The target is a DUF2577 domain-containing protein from Bacillaceae.

Target sequence: MSDTKIIELKDVINGWAGNQISIRKEETGDIDQIRISLQKATFEQRDAEDEYLGDHILFLHGTAYAAEEGTSVELPAITYEIPIDGITDIRLDSDIVSFETSRAQYVVNKN

Starting minibinder sequence: SEEERVERELAKTKENIRLMKEMIERRKKDPKYAGQKGRGPYRMLFLLKIYKIELEEELARVRARNNQ

Co-folded model of the target and the binder:
């Protein structure tokens, strides 16, 4: 995987700091959707013993909300963690990005 | 005050737990979500419940200090 595309992904999302973003995560048989009042996006290496998240994680920092039409639930989470080992199919646009990881398909957009 | 801040956060967390439970129940009845495991919402509810316990413990500590 080219580090250049991953850096561009982080930079696009980080450029949305100060705004609300939406994240749709699709795994087989499950769809999760949240919003984050984004403060910043960072790359960090996590402890290798966490096999679910792998060695490289995209962190989205900010207040997260579980959201459906008409309902918004503020979560006590301080970061949203996206494992990026095995990331492919990175598509970047000004207000929307999408990519696939070994575990899920992600769509992240600026609201 | 510290006590008032923790009390407000605890009240907000209790309301968020209630809303999260309502969201989960609506999904169970919505054919659009038929067949989904719903792992995300249940994990979020669990996190809210843990946070509630932490706030309850903090409030007890604050009240104990204020009674000295």
């Amino acid at each position: 995987m080219s580090d250049t595309k991953i850096i561009e992904l982080k930079d696009v999302i980080n450029g949305w700091a100060g705004n609300q973003i939406s994240i749709r995560k699709e795994e087989t048989g499950d769809i999760d959707q949240i919003r984050i009042s984004l403060q910043k996006a960072t790359f960090e290496q996590r402890d290798a013993e966490d096999e679910y998240l792998g060695d490289h994680i995209l962190f989205l920092h900010g207040t997260a909300y579980a959201a459906e039409e008409g309902t918004s639930v503020e979560l006590p989470a301080i970061t949203y963690e996206i494992p990026i080992d095995g990331i492919t199919d990175i598509r970047l646009d000004s207000d929307i990005v999408s990519f696939e990881t070994s575990r899920a398909q992600y769509v992240v957009n600026k609201n | 005050s510290e006590e008032e801040r923790v009390e407000r956060e605890l009240a907000k967390t209790k309301e968020n737990i209630r809303l999260m439970k309502e969201m989960i129940e609506r999904r169970k009845k919505d054919p659009k979500y038929a067949g989904q495991k719903g792992r995300g919402p249940y994990r979020m509810l669990f996190l809210l419940k843990i946070y509630k316990i932490e706030l309850e413990e903090e409030l007890a500590r604050v009240r104990a200090r204020n009674n000295q």

Nothing here is measured in a lab: the structures and the effects on binding are all computed predictions.

With the binder mutations M20Q, P41L and L47A, is predicted binding stronger or weaker than at the start?

Weaker, and the variant cannot be placed confidently on the target. Binder M20, in helix 1, normally rests against target A66 and V73, a nonpolar patch that may suit glutamine poorly. Binder P41 and L47, in helix 2, only graze the target, though no single mutation can be blamed. The starting design remains the parent sequence, the best so far and the basis for the next variant.

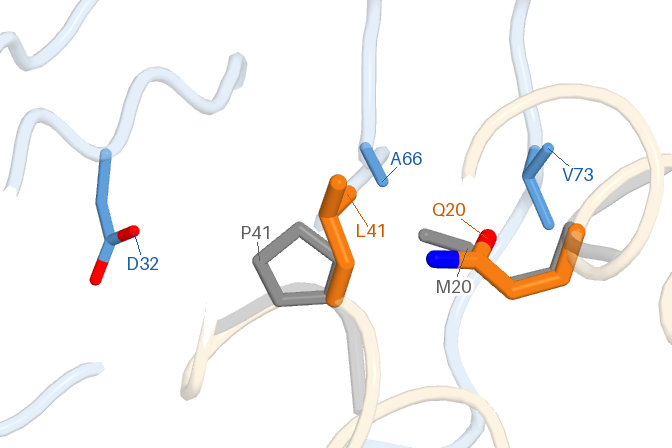
M20Q and P41L are laid onto the parent's pose near target D32, A66 and V73, with old side chains gray, new ones orange and target residues blue. Throughout, dashed lines are the polar contacts of just the one model drawn; the text counts only contacts that most of the models share.

Is the combination of R8A, D30N and P41L neutral as far as binding goes?

No, it is predicted to help, and all three mutations enter the parent sequence. Binder positions 8 (helix 1) and 30 (the loop) make no steady contact before or after, while L41 brushes target D32 and E68. Elsewhere, binder R43 gains a salt bridge to target D32 and binder M44 meets target I34, though a loop hydrogen bond is lost. Helix 2 may be seated better.

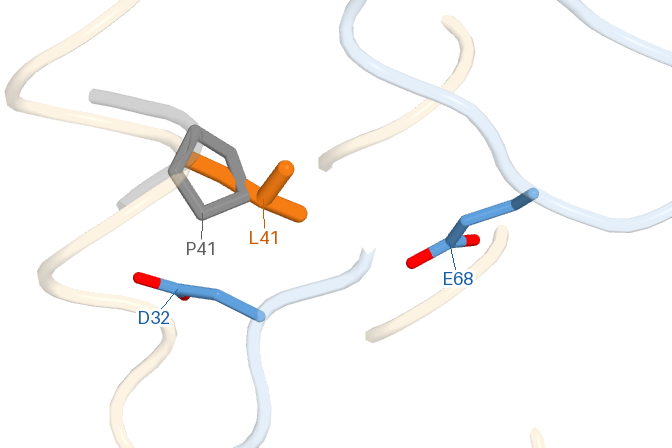
Binder P41L is shown with target D32 and E68.

True or false: relative to the parent sequence, K37E with L48I would favor binding?

True, by prediction, and both are carried forward. Binder position 37 bonds to target G29 from backbone to backbone, a link that survives the charge reversal. In helix 2, the branched isoleucine at 48 leans on target L75 where leucine meets P76. That may be a snugger fit, but the mutations are not tested separately, and binder R39 also rearranges its contacts.

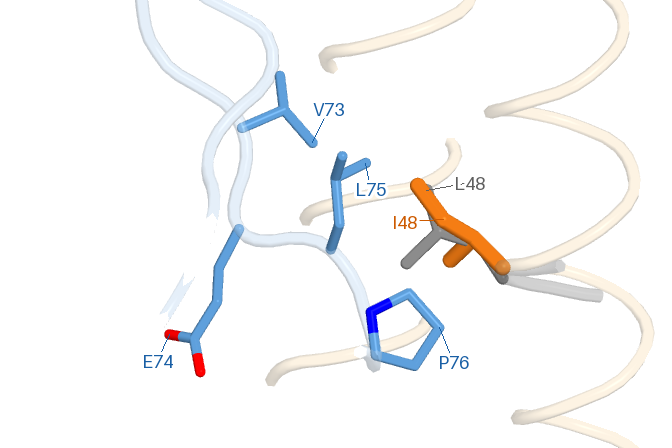
Binder L48I is shown beside target V73, E74, L75 and P76.

L19K, E37D and R43P: keep or toss, binding-wise?

Toss; predicted binding worsens greatly. Binder R43 loses its salt bridge to target D32, and proline may also distort helix 2. Binder D37 lacks the backbone bond to target G29, while K19 in helix 1 merely skims target T71 to V73. Binder M20, Y33 and R39 lose contacts too, suggesting a widespread disturbance.

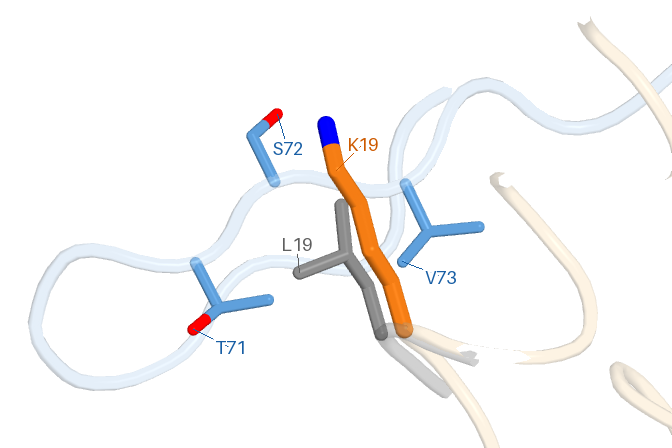
Binder L19K is shown beside target T71, S72 and V73.

Will R39K with L47I let the binder engage the target more strongly?

No, about as strongly in the prediction, so the parent sequence stays. In helix 2, lysine at 39 keeps the backbone hydrogen bond to target D30 but gives up arginine's links to target E27 and T28. Isoleucine at 47 turns a glancing contact with target P76 into real packing. The gain and the losses may cancel.

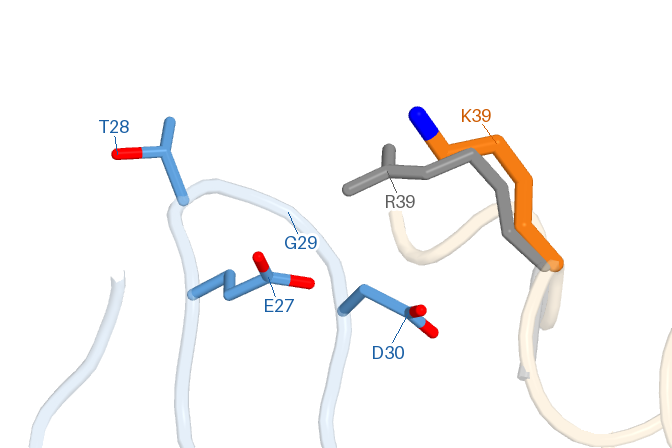
Binder R39K is shown with target E27, T28, G29 and D30.

Is the set Q36E, R39S and I48Y likely to improve, impair or maintain binding?

It is predicted to impair binding severely, leaving no reliable pose. In the parent sequence, binder Q36 lies along target G29 to I31, R39 pairs with target E27, and I48 meets target L75. Adding negative charge and removing positive charge beside an acidic stretch could be costly, as could tyrosine's bulk.

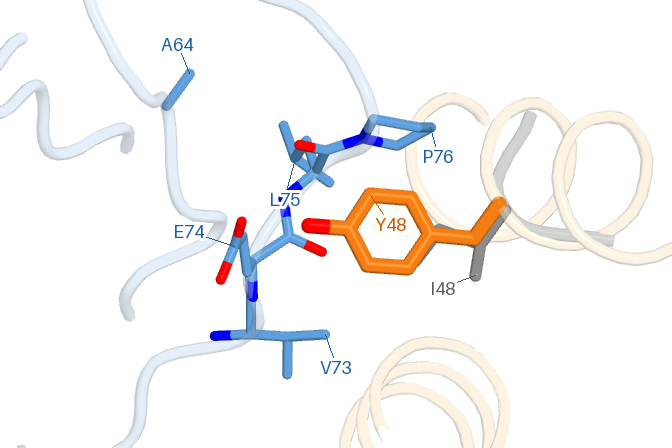
Binder I48Y is laid onto the parent's pose near target A64 and V73 to P76.

Which word fits binding by the M23I, Y33F and I48L variant: stronger or weaker?

Weaker, as modelled. In helix 1, isoleucine at 23 keeps methionine's contacts with target E68 and T71 but loses A66 and A67. In the loop, phenylalanine lacks the hydroxyl of binder Y33, and the hydrogen bond to target Q33 disappears. Binder L48 shifts from target L75 back to P76. Any of these could contribute.

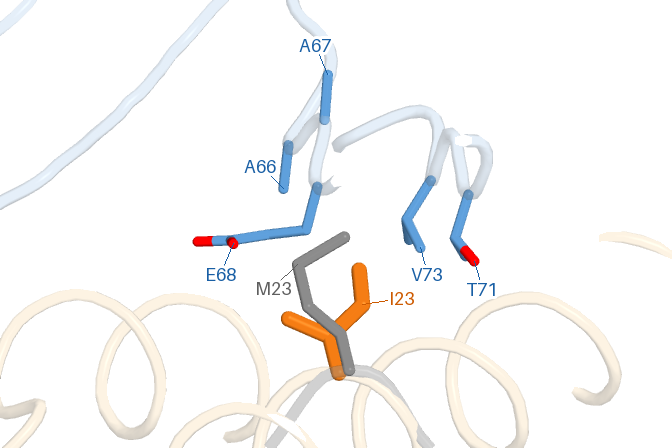
Binder M23I is shown with target A66, A67, E68, T71 and V73.

Is N30Y a neutral change for binding?

No, it is predicted to be highly detrimental, and no dependable pose emerges. Although it has no steady contact when first introduced, binder N30 hydrogen-bonds to target E69 in the current parent sequence. A large aromatic ring probably cannot reproduce that short polar link, or it may reshape the loop.

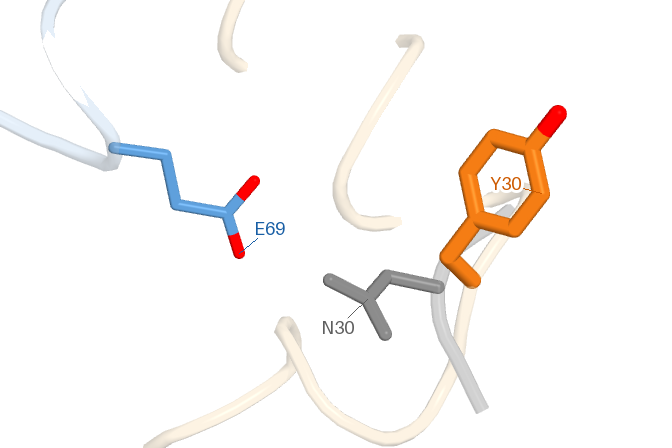
Binder N30Y is laid onto the parent's pose beside target E69.

True or false: N16R, R27L and L47Y together would favor binding?

False; they are predicted to disfavor it heavily, and the binder's placement becomes uncertain. In the parent sequence, binder R27 in helix 1 forms a salt bridge with target E68 and a hydrogen bond to the backbone of target I31. Leucine's side chain can do neither. The other mutations add bulk near target V73 and P76, so the cause may be shared.

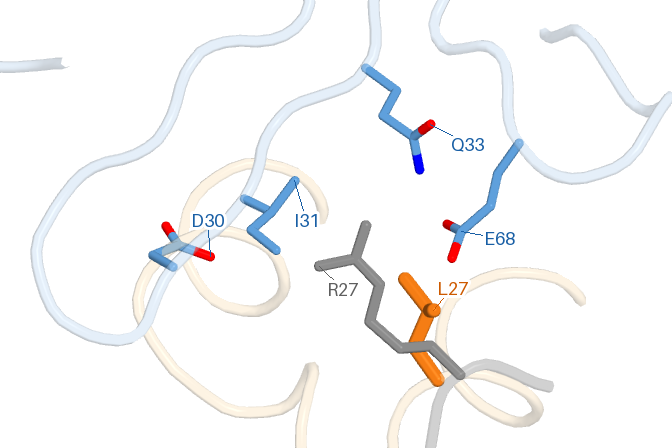
Binder R27L is laid onto the parent's pose among target D30, I31, Q33 and E68.

For binding, should E37Q, R43K and Y51E be kept or tossed?

Tossed; computed binding worsens. Binder Q37 preserves the backbone bond to target G29, but K43 fails to hold the salt bridge to target D32 despite its positive charge. Arginine's reach and forked tip may matter there. Binder E51 still lies against target P76, though glutamate is probably a poorer partner for proline than an aromatic ring is.

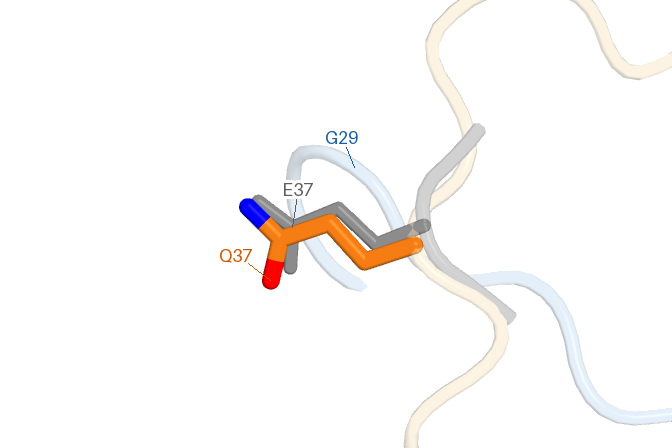
Binder E37Q is shown next to target G29.

Will G38P make the binder hold the target more strongly?

Yes, more strongly by prediction, and it joins the parent sequence. Glycine and proline alike only brush target D30, so direct contact does not explain the gain. Proline may stiffen the loop just before helix 2 in a useful shape. Binder R27 gains a salt bridge to target D30, while binder M20, M23 and Y33 each shed some packing.

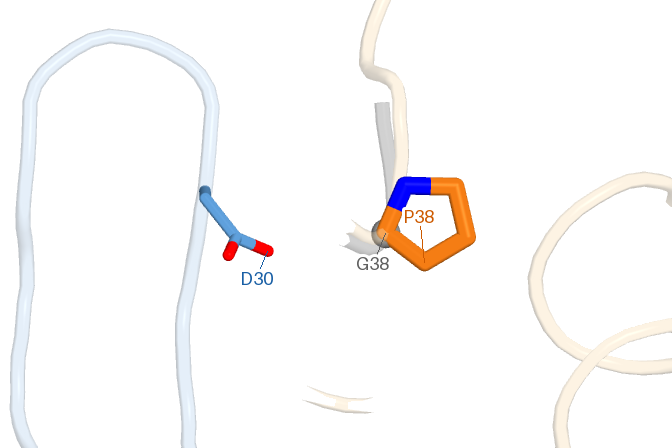
Binder G38P is shown next to target D30.

Would you expect R26V with Y33K to improve, impair or maintain binding?

The prediction is a sharp impairment, with no trustworthy pose. Binder R26 in helix 1 hardly reaches target T71, whereas binder Y33 rests on target I31 and hydrogen-bonds to target Q33. Losing tyrosine's ring and hydroxyl seems the likelier cause, although valine is also a poorer helix former than arginine.

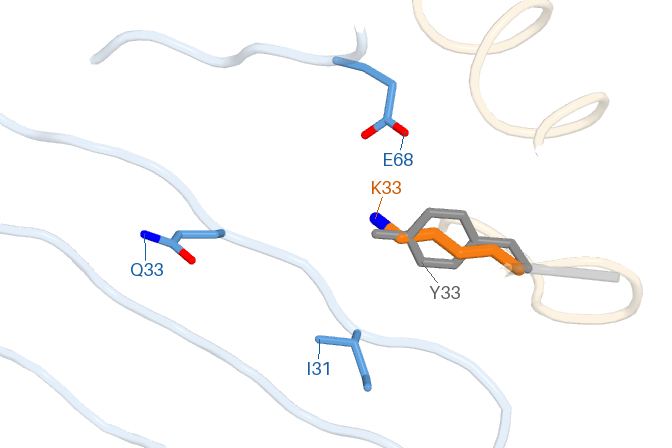
Binder Y33K is laid onto the parent's pose near target I31, Q33 and E68.

Stronger or weaker: which describes the Y51F variant's binding?

Neither; it is predicted to be about equal, and the parent sequence keeps tyrosine. Either ring at this helix 2 position sits against target P76, which suggests that the ring supplies the contact and the hydroxyl adds little.

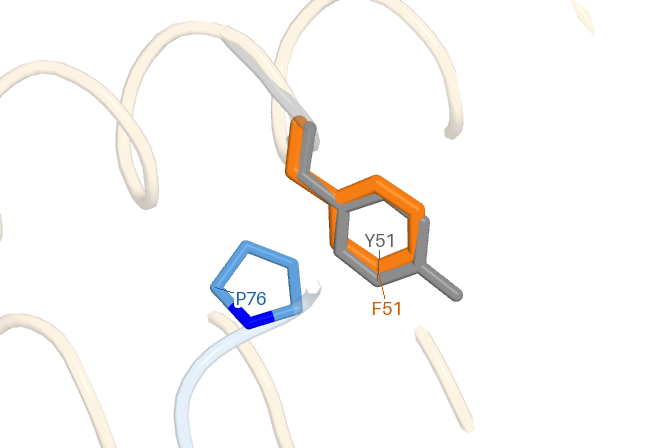
Binder Y51F is shown against target P76.

Is M23I on its own neutral for binding?

No, it is very detrimental in the prediction. Binder M23 lies against target A66 and E68, while isoleucine leaves A66 and meets target E68, T71 and V73. Binder R27 also loses its salt bridge to target D30. Both variants carrying M23I lack its contact with A66, so methionine's long, flexible chain may fit where a branched one cannot.

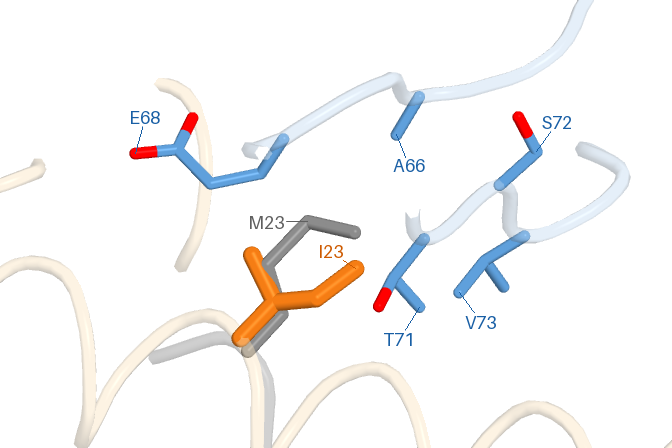
Binder M23I is shown with target A66, E68 and T71 to V73.

True or false: Y33F, E37Y and G40E would favor binding compared with the parent sequence?

False; modelled binding is far weaker, and the pose is unresolved. Binder G40 in helix 2 hydrogen-bonds through its backbone to target D30, so glutamate there could crowd and repel the aspartate. Y33F also removes the hydroxyl available to target Q33, and E37Y enlarges a residue that scarcely meets the target. Their effects cannot be separated.

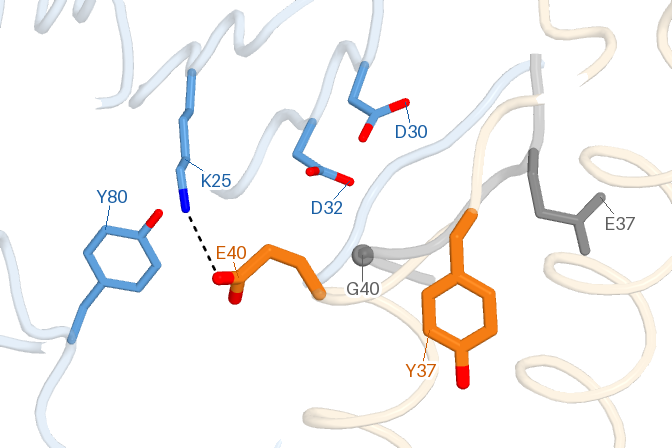
Binder G40E and E37Y are laid onto the parent's pose near target K25, D30, D32 and Y80.

N16Y: keep or toss, as far as binding goes?

Toss; predicted binding falls steeply, and no convincing complex forms. Binder N16 in helix 1 nestles against target V73 and hydrogen-bonds to the backbone of target E74. A small amide suits such a close approach to a strand, and tyrosine is probably too large to replace it.

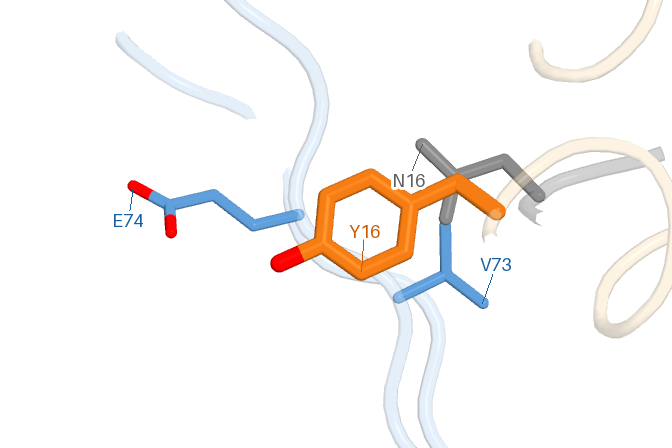
Binder N16Y is laid onto the parent's pose beside target V73 and E74.

Will Q36Y let the binder grip the target more strongly?

No, computed binding is about the same, and the mutation is not adopted. Binder Q36 in the loop rests on target G29, while tyrosine also covers target D30 and I31 and hydrogen-bonds to target E26. Binder R39 meanwhile loses its backbone bond to target D30, which may offset the added contacts.

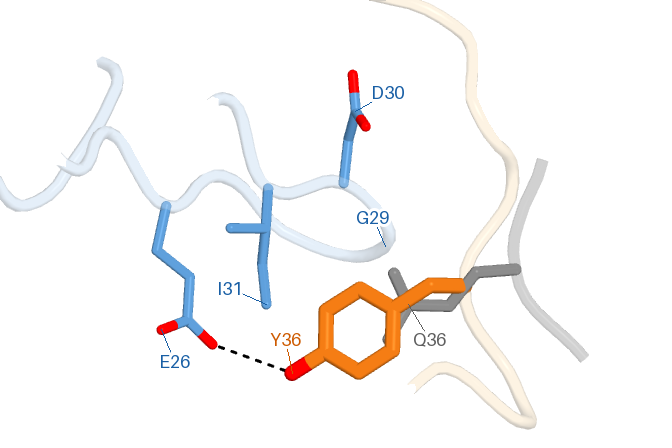
Binder Q36Y is shown with target E26, G29, D30 and I31.

What is your estimate for M44E: does it improve, impair or maintain binding?

It is expected to impair binding greatly. Binder M44 in helix 2 spans target D32, I34 and L75, and glutamate retains only L75. A negative charge between nonpolar side chains and beside an aspartate is probably both hard to bury and repelled.

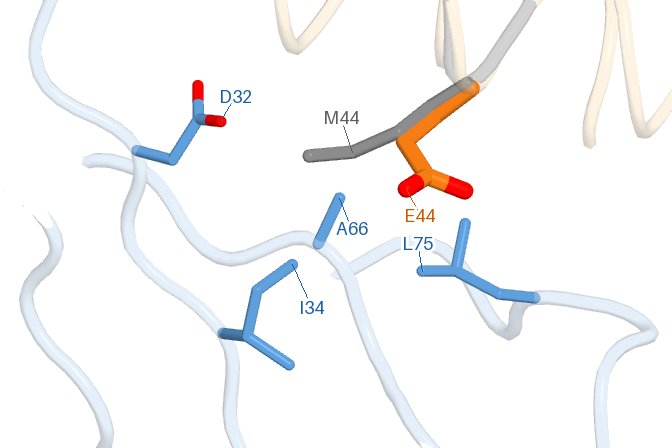
Binder M44E is shown among target D32, I34, A66 and L75.

With M23Q, Y33Q and Q36K, is binding stronger or weaker?

Much weaker, by prediction. Binder Q23 still meets target E68 and adds hydrogen bonds to target T71 and the A66 backbone. In the binder's loop, however, position 33 loses its hold on target I31 and Q33, and both new residues only skim target G29. Binder R27, N30 and R39 lose contacts as well, apparently more than the new bonds can repay.

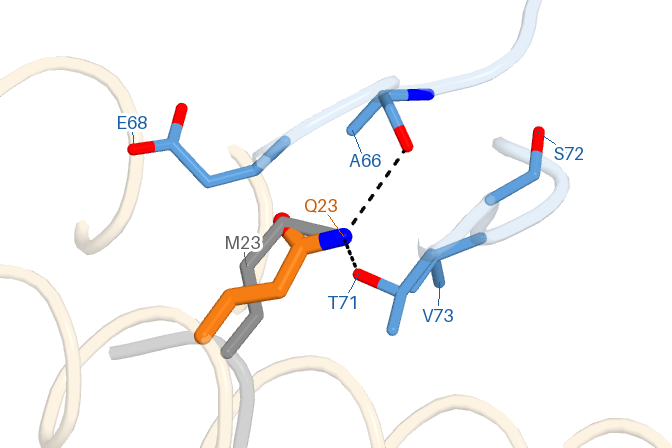
Binder M23Q is shown with target A66, E68 and T71 to V73.

Which design comes out best overall?

It carries R8A, D30N, K37E, G38P, P41L and L48I, and is predicted to bind far better than the start, with a confidently modelled interface.

Final sequence: SEEERVEAELAKTKENIRLMKEMIERRKKNPKYAGQEPRGLYRMLFLIKIYKIELEEELARVRARNNQ

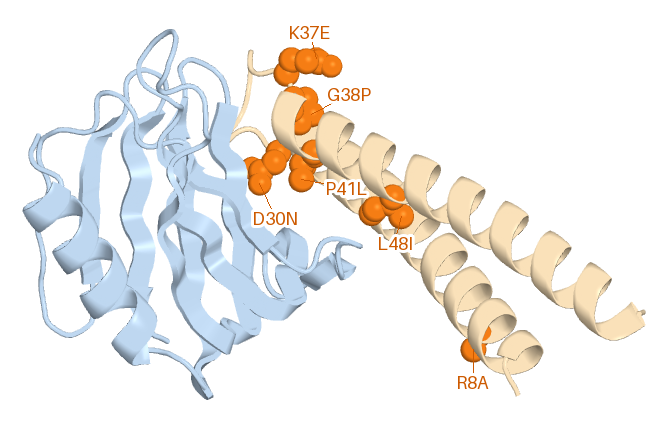
The whole final complex is shown with the target pale blue, the binder pale orange and the side chains that differ from the start as orange spheres.

What does this target want from a binder?

Along target A66 to P76, the predictions favor a small amide at binder 16, methionine at 23 and a nonpolar side chain such as methionine at 44, each supported by a single-mutation variant. Either tyrosine or phenylalanine serves at 51. Binder M20 and I48 add nonpolar packing, though the evidence for them comes from combined mutations, and the salt bridge from binder K12 to target E74 is untested.

Facing the acidic target residues D30, D32 and E68, the predictions favor arginine at binder 27 and 43, again judging from combined mutations. In the binder's loop they favor asparagine at 30 and proline at 38, and probably tyrosine at 33, with glycine at 40 letting helix 2 approach target D30.

They argue against tyrosine at binder 16 or 30, isoleucine at 23 and glutamate at 44, and less directly against glutamate at 40 or proline at 43. Extra contacts alone do not ensure better predicted binding, whereas a residue that hardly meets the target can improve it.